The target is an SKP1 component POZ domain-containing protein from Caenorhabditis.

Target sequence: MSSEKVYKVETSDKQVFEMNLEDISQSITLSEQVDYLEDRHPHLLLQPIQIPNVNGEIMQLVVKWCYFSRVDCPNTSRWCADFLKILTKNELNGFISAADELIIPSIIHETKYEMMRRVESMTPGLIQSCLEIPGTSGSNGGPNKPKIVVKYRRK

Starting minibinder sequence: GPSKEEIKLAKELLEEIKELREELDSIIEEYEDSKGSSDPKKERKKFLLKLAKLIKKLKKVVEKVEDKIDDEELSDILMDELYEIYKDIYNVLN

Backbone model:
Amino acid sequence: MSSEKVYKVETSDKQVFEMNLEDISQSITLSEQVDYLEDRHPHLLLQPIQIPNVNGEIMQLVVKWCYFSRVDCPNTSRWCADFLKILTKNELNGFISAADELIIPSIIHETKYEMMRRVESMTPGLIQSCLEIPGTSGSNGGPNKPKIVVKYRRK
Amino acid sequence: GPSKEEIKLAKELLEEIKELREELDSIIEEYEDSKGSSDPKKERKKFLLKLAKLIKKLKKVVEKVEDKIDDEELSDILMDELYEIYKDIYNVLN
């Protein structure tokens, strides 16, 4: 197996992550920084690229996304949706913020649909709390799956 | 490019989305004005019910866009506007 060039990226809490060029290419911000450094200051690539507005916990999610979203081609959309569904509120918000900072179009696109699904899934609970009626017809007794998730177009 | 009929429909959907944006803004303003109320639990329940009804209206518009707008650029414009409303609802609820 031939070796690929690996770039190091350092987060606000000093955690270092390794990304190959295919991972870097998903981020416009990182791609532009790598291109600039390769052309103008290649010796600076011996040190990690600084991303001071992203912590290591969130960067771990970003690196995982960049790798698995590109290697699981037959069911990439399903993997992406499942990955986002299990994130906590804080993880999703941090993931969105990191994607905005790093300009990762795939994350920006997919998190929009996950946010919409989460809001739509709140509706039964909001109605139930306003009516204070336990376990009536229309209650969510089954798994909390948004029906729209299956029908979203991913063009 | 999209047909004149599709462009007309997209403009009509955009106006519907703007009305839903205004409805959200009104719901939030009404709730904020009610914070001096003698019955804050009642005002919160009223707020949450209005949001639930708005979310149902938003879902119907999303379905219209997905069903009736085939042009990707028009669809993206409409869905981005819808997303901004959803985002604000999410933030208010969380």

All structures and binding changes described here are a model's predictions, not experimental observations.

Where p.Leu48Phe/p.Glu66Ala/p.Tyr86Arg is made, the binder's predicted affinity falls steeply, and no reliable bound structure emerges. In the parent sequence, Leu48 on helix 2 rests against target Leu126, and Glu66 only grazes the target. Tyr86, on binder helix 3, covers target Met116 and Val119 and hydrogen-bonds to Glu120. Arginine may suit that largely nonpolar patch poorly, but the three substitutions cannot be judged separately.

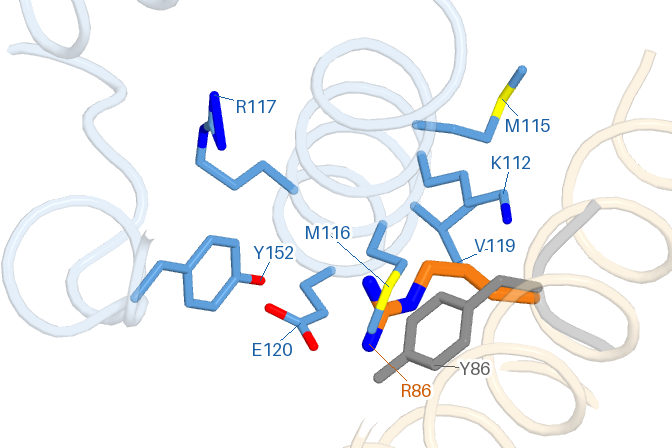
Binder p.Tyr86Arg is overlaid on the parent pose near target Met116, Val119 and Glu120, with the old side chain gray, the new one orange and target residues blue. These views use one predicted model apiece and draw its polar contacts as dashes; a bond that most other predictions lack is treated as absent in the text.

Under p.Ile55His/p.Lys56Ile/p.Tyr90Gln, computed affinity moves sharply downward, and the candidate cannot be placed with confidence. The parent's Ile55 lies against target Val119 and Glu120, its Lys56 against Thr123, and its Tyr90 across Lys89, Met115, Arg118, Val119 and Met122. Two side chains that cover target Val119 become more polar at once, which plausibly weakens hydrophobic packing.

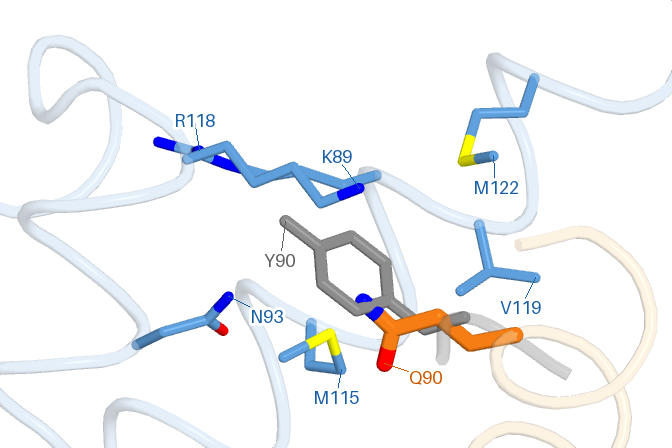
Binder p.Tyr90Gln is shown with target Lys89, Met115, Arg118, Val119 and Met122.

Under p.Leu49Phe/p.Asn94Gln, predicted binding is essentially unaffected, so the parent sequence stays. Binder Phe49 meets target Cys130 just as leucine does, suggesting room for a ring. At the binder's C-terminus, Gln94 loses the backbone hydrogen bond to target Lys89 and only brushes that residue, so this bond appears dispensable.

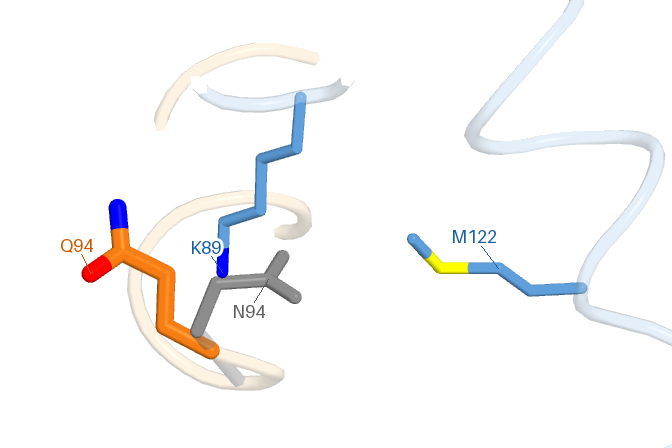
Binder p.Asn94Gln is shown with target Lys89 and Met122.

For p.Leu49Tyr/p.Tyr86Gln/p.Tyr90Arg, the predicted effect on binding is strongly unfavorable, with no dependable pose. Besides changing the contact with target Cys130, this candidate removes both binder rings that cover target Val119 and the neighboring methionines. Glutamine and arginine offer hydrogen bonds but less nonpolar surface, a likely reason for the loss.

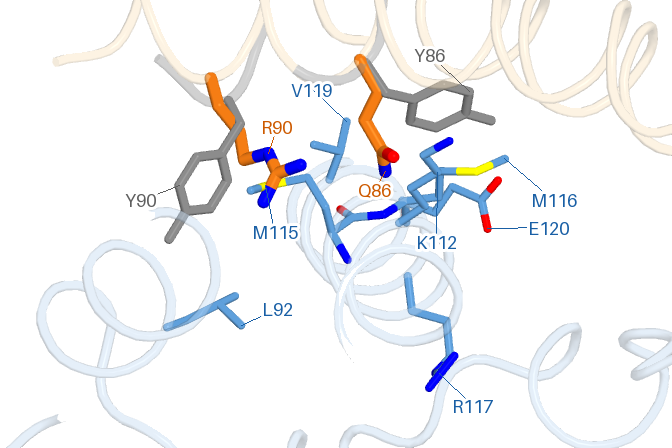
Binder p.Tyr90Arg and p.Tyr86Gln are overlaid on the parent pose near target Met115, Met116, Val119 and Glu120.

Against the target, p.Lys45Glu/p.Leu48Trp/p.Tyr90Gln makes for a practically unchanged binder in the model and is not retained. Binder position 45 gives up its salt bridge to target Glu132 and touches Cys130 instead, while the larger Trp48 reaches target Ser129 as well as Leu126. Gln90 keeps only target Met115 and Val119 from tyrosine's broad footprint. Gains may offset losses here, but glutamine at 90 is evidently tolerable, which casts suspicion on the substitutions at binder positions 55 and 56 in the second candidate.

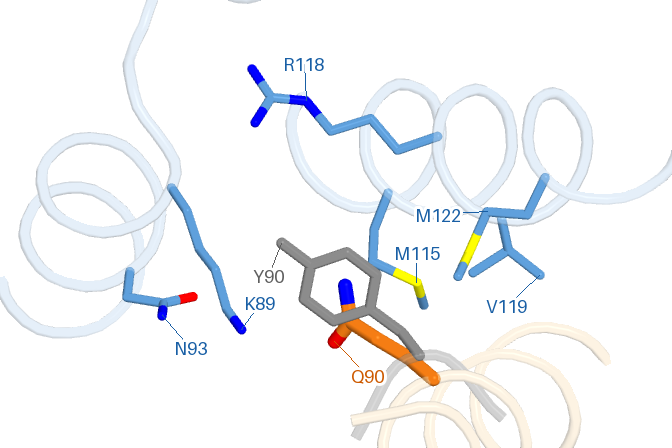
Binder p.Tyr90Gln is shown with target Lys89, Met115, Val119 and Met122.

Relative to the parent sequence, p.Leu49Ala/p.Tyr86Phe/p.Tyr90Glu is predicted to leave the binder about equally potent, and the parent stays. The pose shifts, with even the small Ala49 reaching target Cys130. Binder Phe86 loses contact with target Glu120 but still covers Met116 and Val119, and Glu90 forms a salt bridge with target Lys89. At position 86, the ring seems to matter more than the hydroxyl.

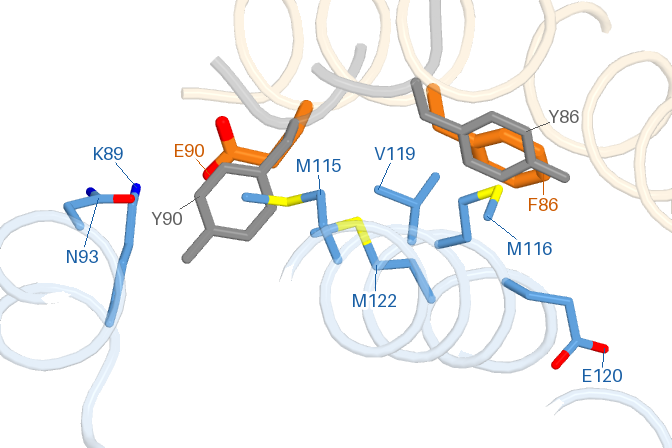
Binder p.Tyr90Glu and p.Tyr86Phe are shown with target Lys89, Met115, Met116, Val119 and Glu120.

Where p.Ala52Leu/p.Asp80Asn/p.Tyr86Arg is made, modelled affinity plunges and the binding mode becomes uncertain. The parent's Ala52 fits against target Leu126 and Ile127, where leucine could be crowded, and Asn80 lacks the charge that pairs aspartate with target Lys112. Either could contribute, although binder Arg86 is what this candidate shares with the first.

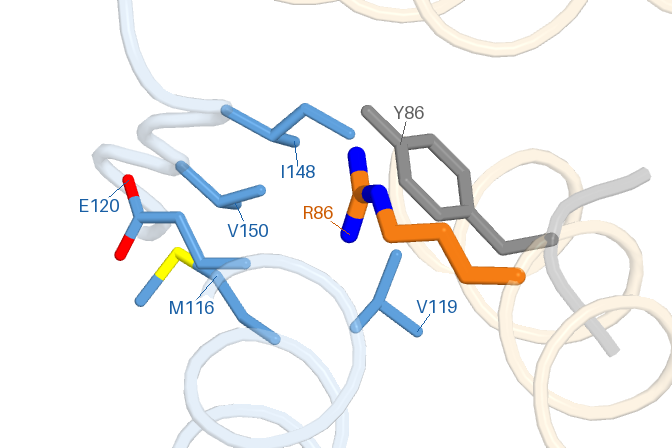
Binder p.Tyr86Arg is shown with target Met116, Val119 and Glu120.

Under p.Glu30Asp/p.Ile85Val, predicted affinity hardly moves, and neither substitution is kept. Each shortens a binder side chain by one carbon, on helices 1 and 3 respectively. Neither position touches the target consistently before or after, which fits the neutral result, although the pose shifts.

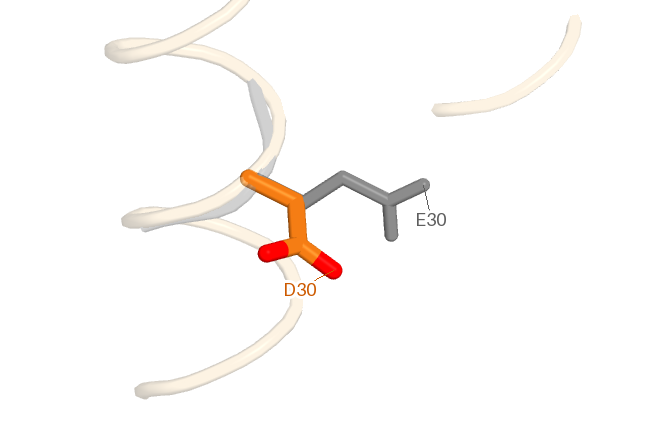
Binder p.Glu30Asp is shown with the parent overlaid on the new pose and no target residue near enough to draw.

Under p.Lys59Arg/p.Asp80Glu/p.Tyr86Phe, computed binding is much the same, and the parent sequence stands. Binder Arg59 makes less contact with target Glu120 than lysine does, while Glu80 preserves the salt bridge to target Lys112. Phe86 sits against target Met116, Val119 and Glu120 without the hydrogen bond. Conserving charge and aromatic character appears sufficient at these sites.

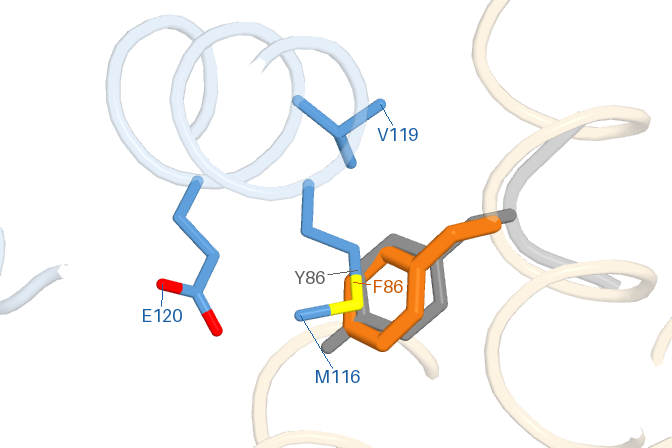
Binder p.Tyr86Phe is shown with target Met116, Val119 and Glu120.

The predicted effect of p.Ile55Tyr/p.Asp80Tyr/p.Ile89Trp on binding is highly unfavorable, and no trustworthy complex forms. Binder Ile55 and Ile89 both contact target Val119 in the parent, so two bulky rings may overfill that space. Tyr80 also forfeits the charge pairing with target Lys112.

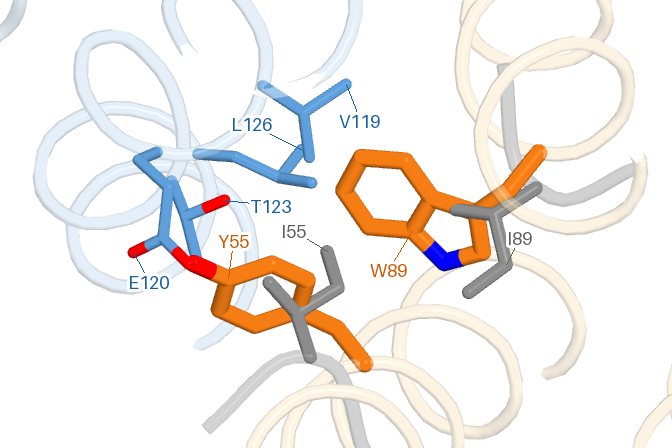
Binder p.Ile55Tyr and p.Ile89Trp are shown with target Val119, Glu120, Thr123 and Leu126.

Against the target, p.Leu48His/p.Tyr83Phe makes for a better predicted binder, and it becomes the parent sequence. His48 retains the contact with target Leu126. On binder helix 3, Phe83 stays against target Lys112 but trades Met115 for Tyr113 and Met116, while binder Lys87 picks up Met115. Removing the hydroxyl may let the ring settle into more hydrophobic surroundings, though either substitution could supply the gain.

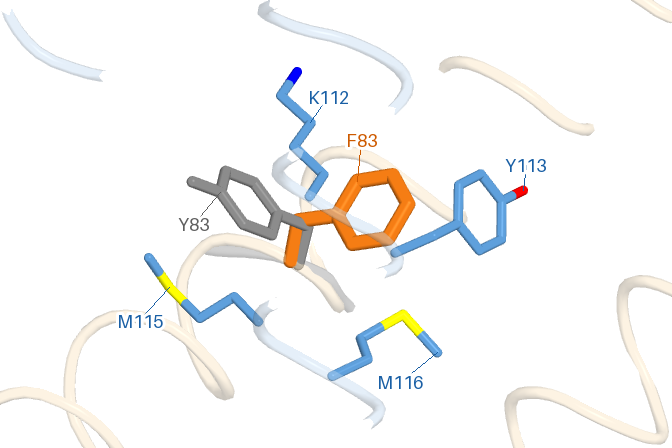
Binder p.Tyr83Phe is shown with target Lys112, Tyr113, Met115 and Met116.

Compared with this new parent, p.His48Leu/p.Phe83Tyr/p.Tyr86Phe is expected to render the binder less potent, and it is dropped. Leu48 only skims target Leu126 and Cys130, Tyr83 returns to target Lys112 and Met115, and Phe86 loses target Glu120. Since binder Phe86 is tolerated in earlier candidates, undoing the substitutions at 48 and 83 is the likelier cause.

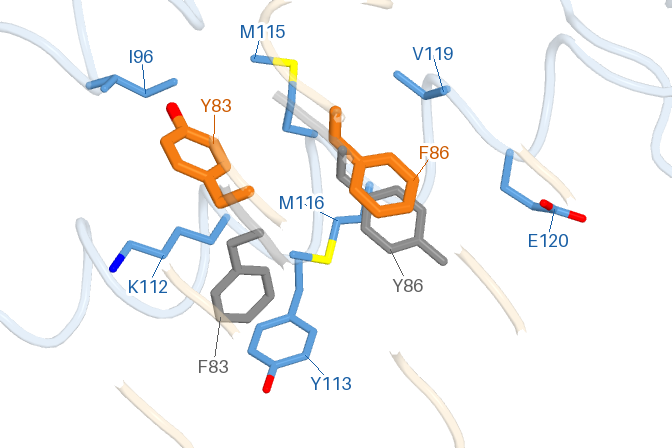
Binder p.Phe83Tyr and p.Tyr86Phe are shown with target Lys112, Met115, Met116, Val119 and Glu120.

Where p.Val62Leu/p.Tyr86Lys is made, predicted affinity drops heavily, leaving no credible pose. Binder Val62 and Tyr86 both touch target Met116 in the parent. Leucine adds bulk there, and lysine replaces a flat ring with a flexible, charged chain. Every candidate so far without a ring at 86 fares very poorly, suggesting that a positive charge near target Glu120 cannot replace the packing, although each carries other substitutions too.

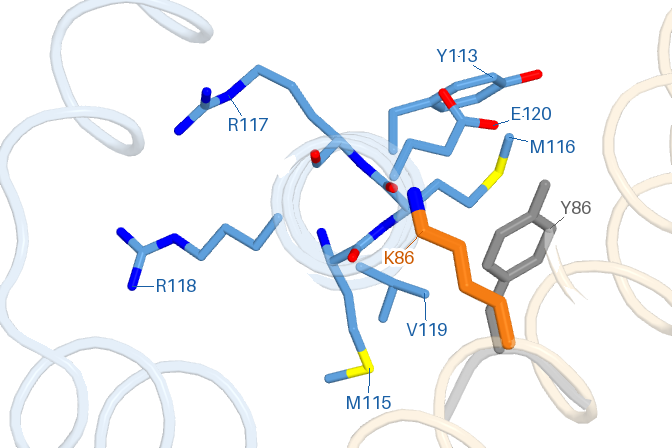
Binder p.Tyr86Lys is overlaid on the parent pose near target Met116, Val119 and Glu120.

Under p.Lys59Glu/p.Glu66Ala/p.Phe83Met, modelled affinity moves downward, and the parent sequence remains. Binder Glu59 brings a negative charge close to target Glu120, and Met83 keeps target Lys112 but loses Tyr113 and Met116. Ala66 gains a contact with target Tyr152, apparently too little to offset the probable repulsion and reduced packing.

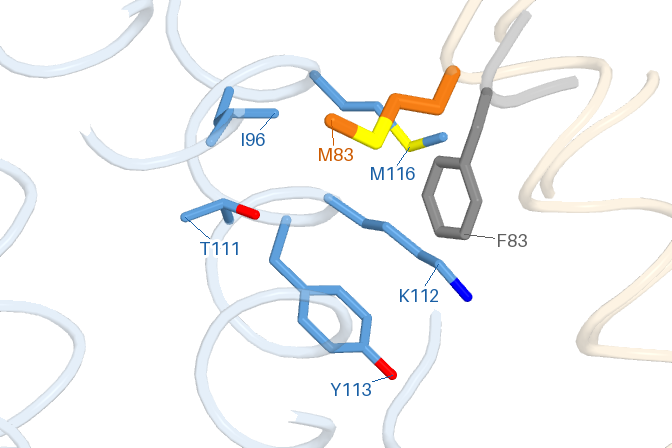
Binder p.Phe83Met is shown with target Lys112, Tyr113 and Met116.

Under p.Leu49Tyr/p.Val62Ala/p.Leu93Glu, predicted binding is better, and all three substitutions enter the parent sequence. Tyr49 turns a glancing contact with target Cys130 into a fuller one, and binder His48 now also reaches target Ser129. Ala62 exchanges target Met116 for Tyr152. Near the binder's C-terminus, Glu93 gives up leucine's packing against target Met122 and Leu126 and only grazes Lys89, while binder Phe83 shifts from target Tyr113 and Met116 to Met115. With so much hydrophobic contact lost, the contacts do not readily explain the gain.

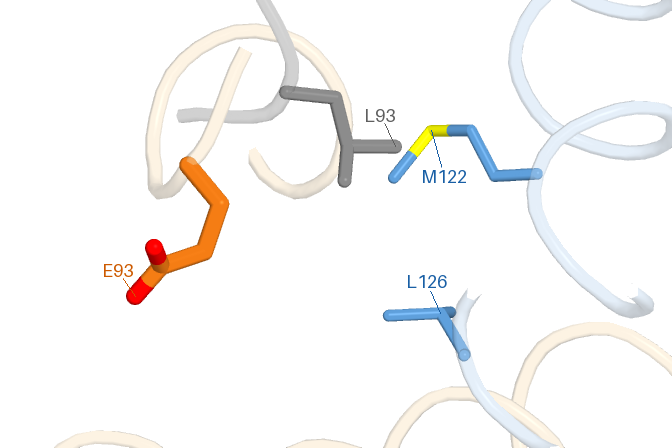
Binder p.Leu93Glu is shown with target Met122 and Leu126.

For p.Glu63Asp/p.Ser75Asp/p.Lys87Phe, the computed effect on binding is favorable, and this candidate becomes the parent sequence. Asp63 loses a faint contact with target Tyr152, and Asp75 gives up serine's hydrogen bond to target Lys155, only brushing Tyr113. On binder helix 3, Phe87 lies against target Met115, which lysine scarcely reaches, and Met79 regains target Tyr113. Aromatic rings pair well with methionine, making Phe87 a plausible but unproven source of the improvement.

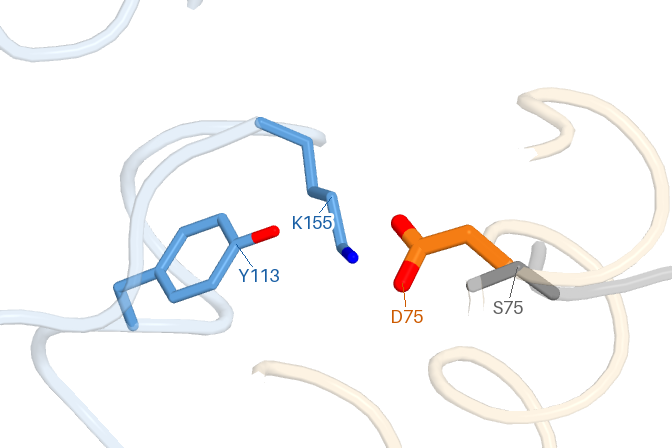
Binder p.Ser75Asp is shown with target Tyr113 and Lys155.

Against the target, p.Glu66Asp/p.Asn91Gln makes for a worse predicted binder and is set aside. Binder position 66, previously without a steady contact, gains a backbone hydrogen bond to target Lys155. However, the longer Gln91 loses asparagine's hydrogen bond to target Asn93, and the distant salt bridge from binder Lys45 to target Glu132 disappears. Those losses may outweigh a bond to the target's terminal residue.

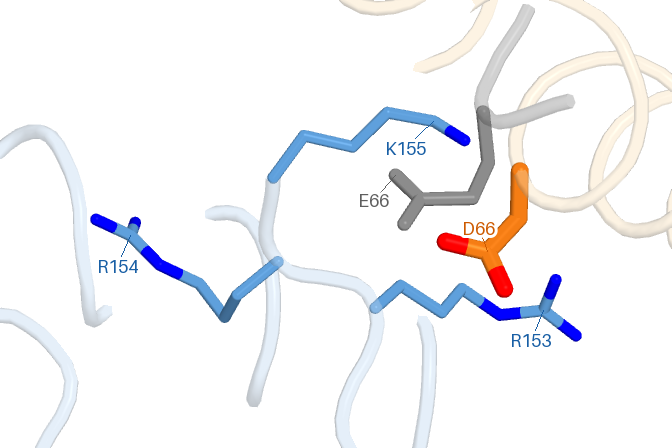
Binder p.Glu66Asp is shown with target Arg153, Arg154 and Lys155.

The best design overall therefore carries p.Leu48His/p.Leu49Tyr/p.Val62Ala/p.Glu63Asp/p.Ser75Asp/p.Tyr83Phe/p.Lys87Phe/p.Leu93Glu. It is predicted to bind far better than the starting design, with a confidently modelled interface.

Final sequence: GPSKEEIKLAKELLEEIKELREELDSIIEEYEDSKGSSDPKKERKKFHYKLAKLIKKLKKVADKVEDKIDDEELDDILMDELFEIYFDIYNVEN

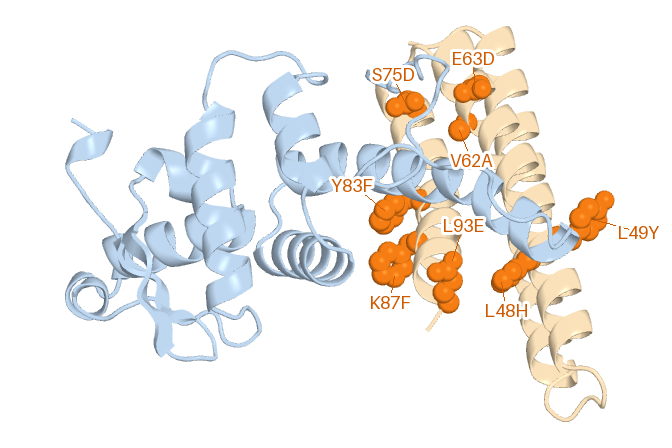
The final complex is shown with the target pale blue, the binder pale orange and the side chains that differ from the start as orange spheres.

The predictions favor a binder whose helices 2 and 3 cover the hydrophobic target surface from Met115, Met116 and Val119 to Leu126 and Cys130. The clearest preference is for an aromatic ring, tyrosine or phenylalanine, at binder position 86. The best design flanks it with Phe83 and Phe87 against target Met115, and Met79 against target Tyr113 and Met116. It keeps compact nonpolar side chains at binder positions 52, 55 and 89, places His48 against target Leu126 with a hydrogen bond to Ser129, and sets Tyr49 against target Cys130. Binder positions 49 and 90 accept varied side chains, although Tyr90 persists and hydrogen-bonds to target Arg118.

Around this core, the predictions favor keeping an acidic residue at binder position 80 for target Lys112, a basic one at 59 beside target Glu120, and Asn91 for target Asn93. Binder Lys45 pairs with target Glu132, though one candidate loses that bridge without net cost. The changes to avoid are arginine, lysine or glutamine at binder position 86, added bulk at 52, 55, 62 or 89, and a negative charge at 59. Each is tested only alongside other substitutions, so these preferences remain inferences.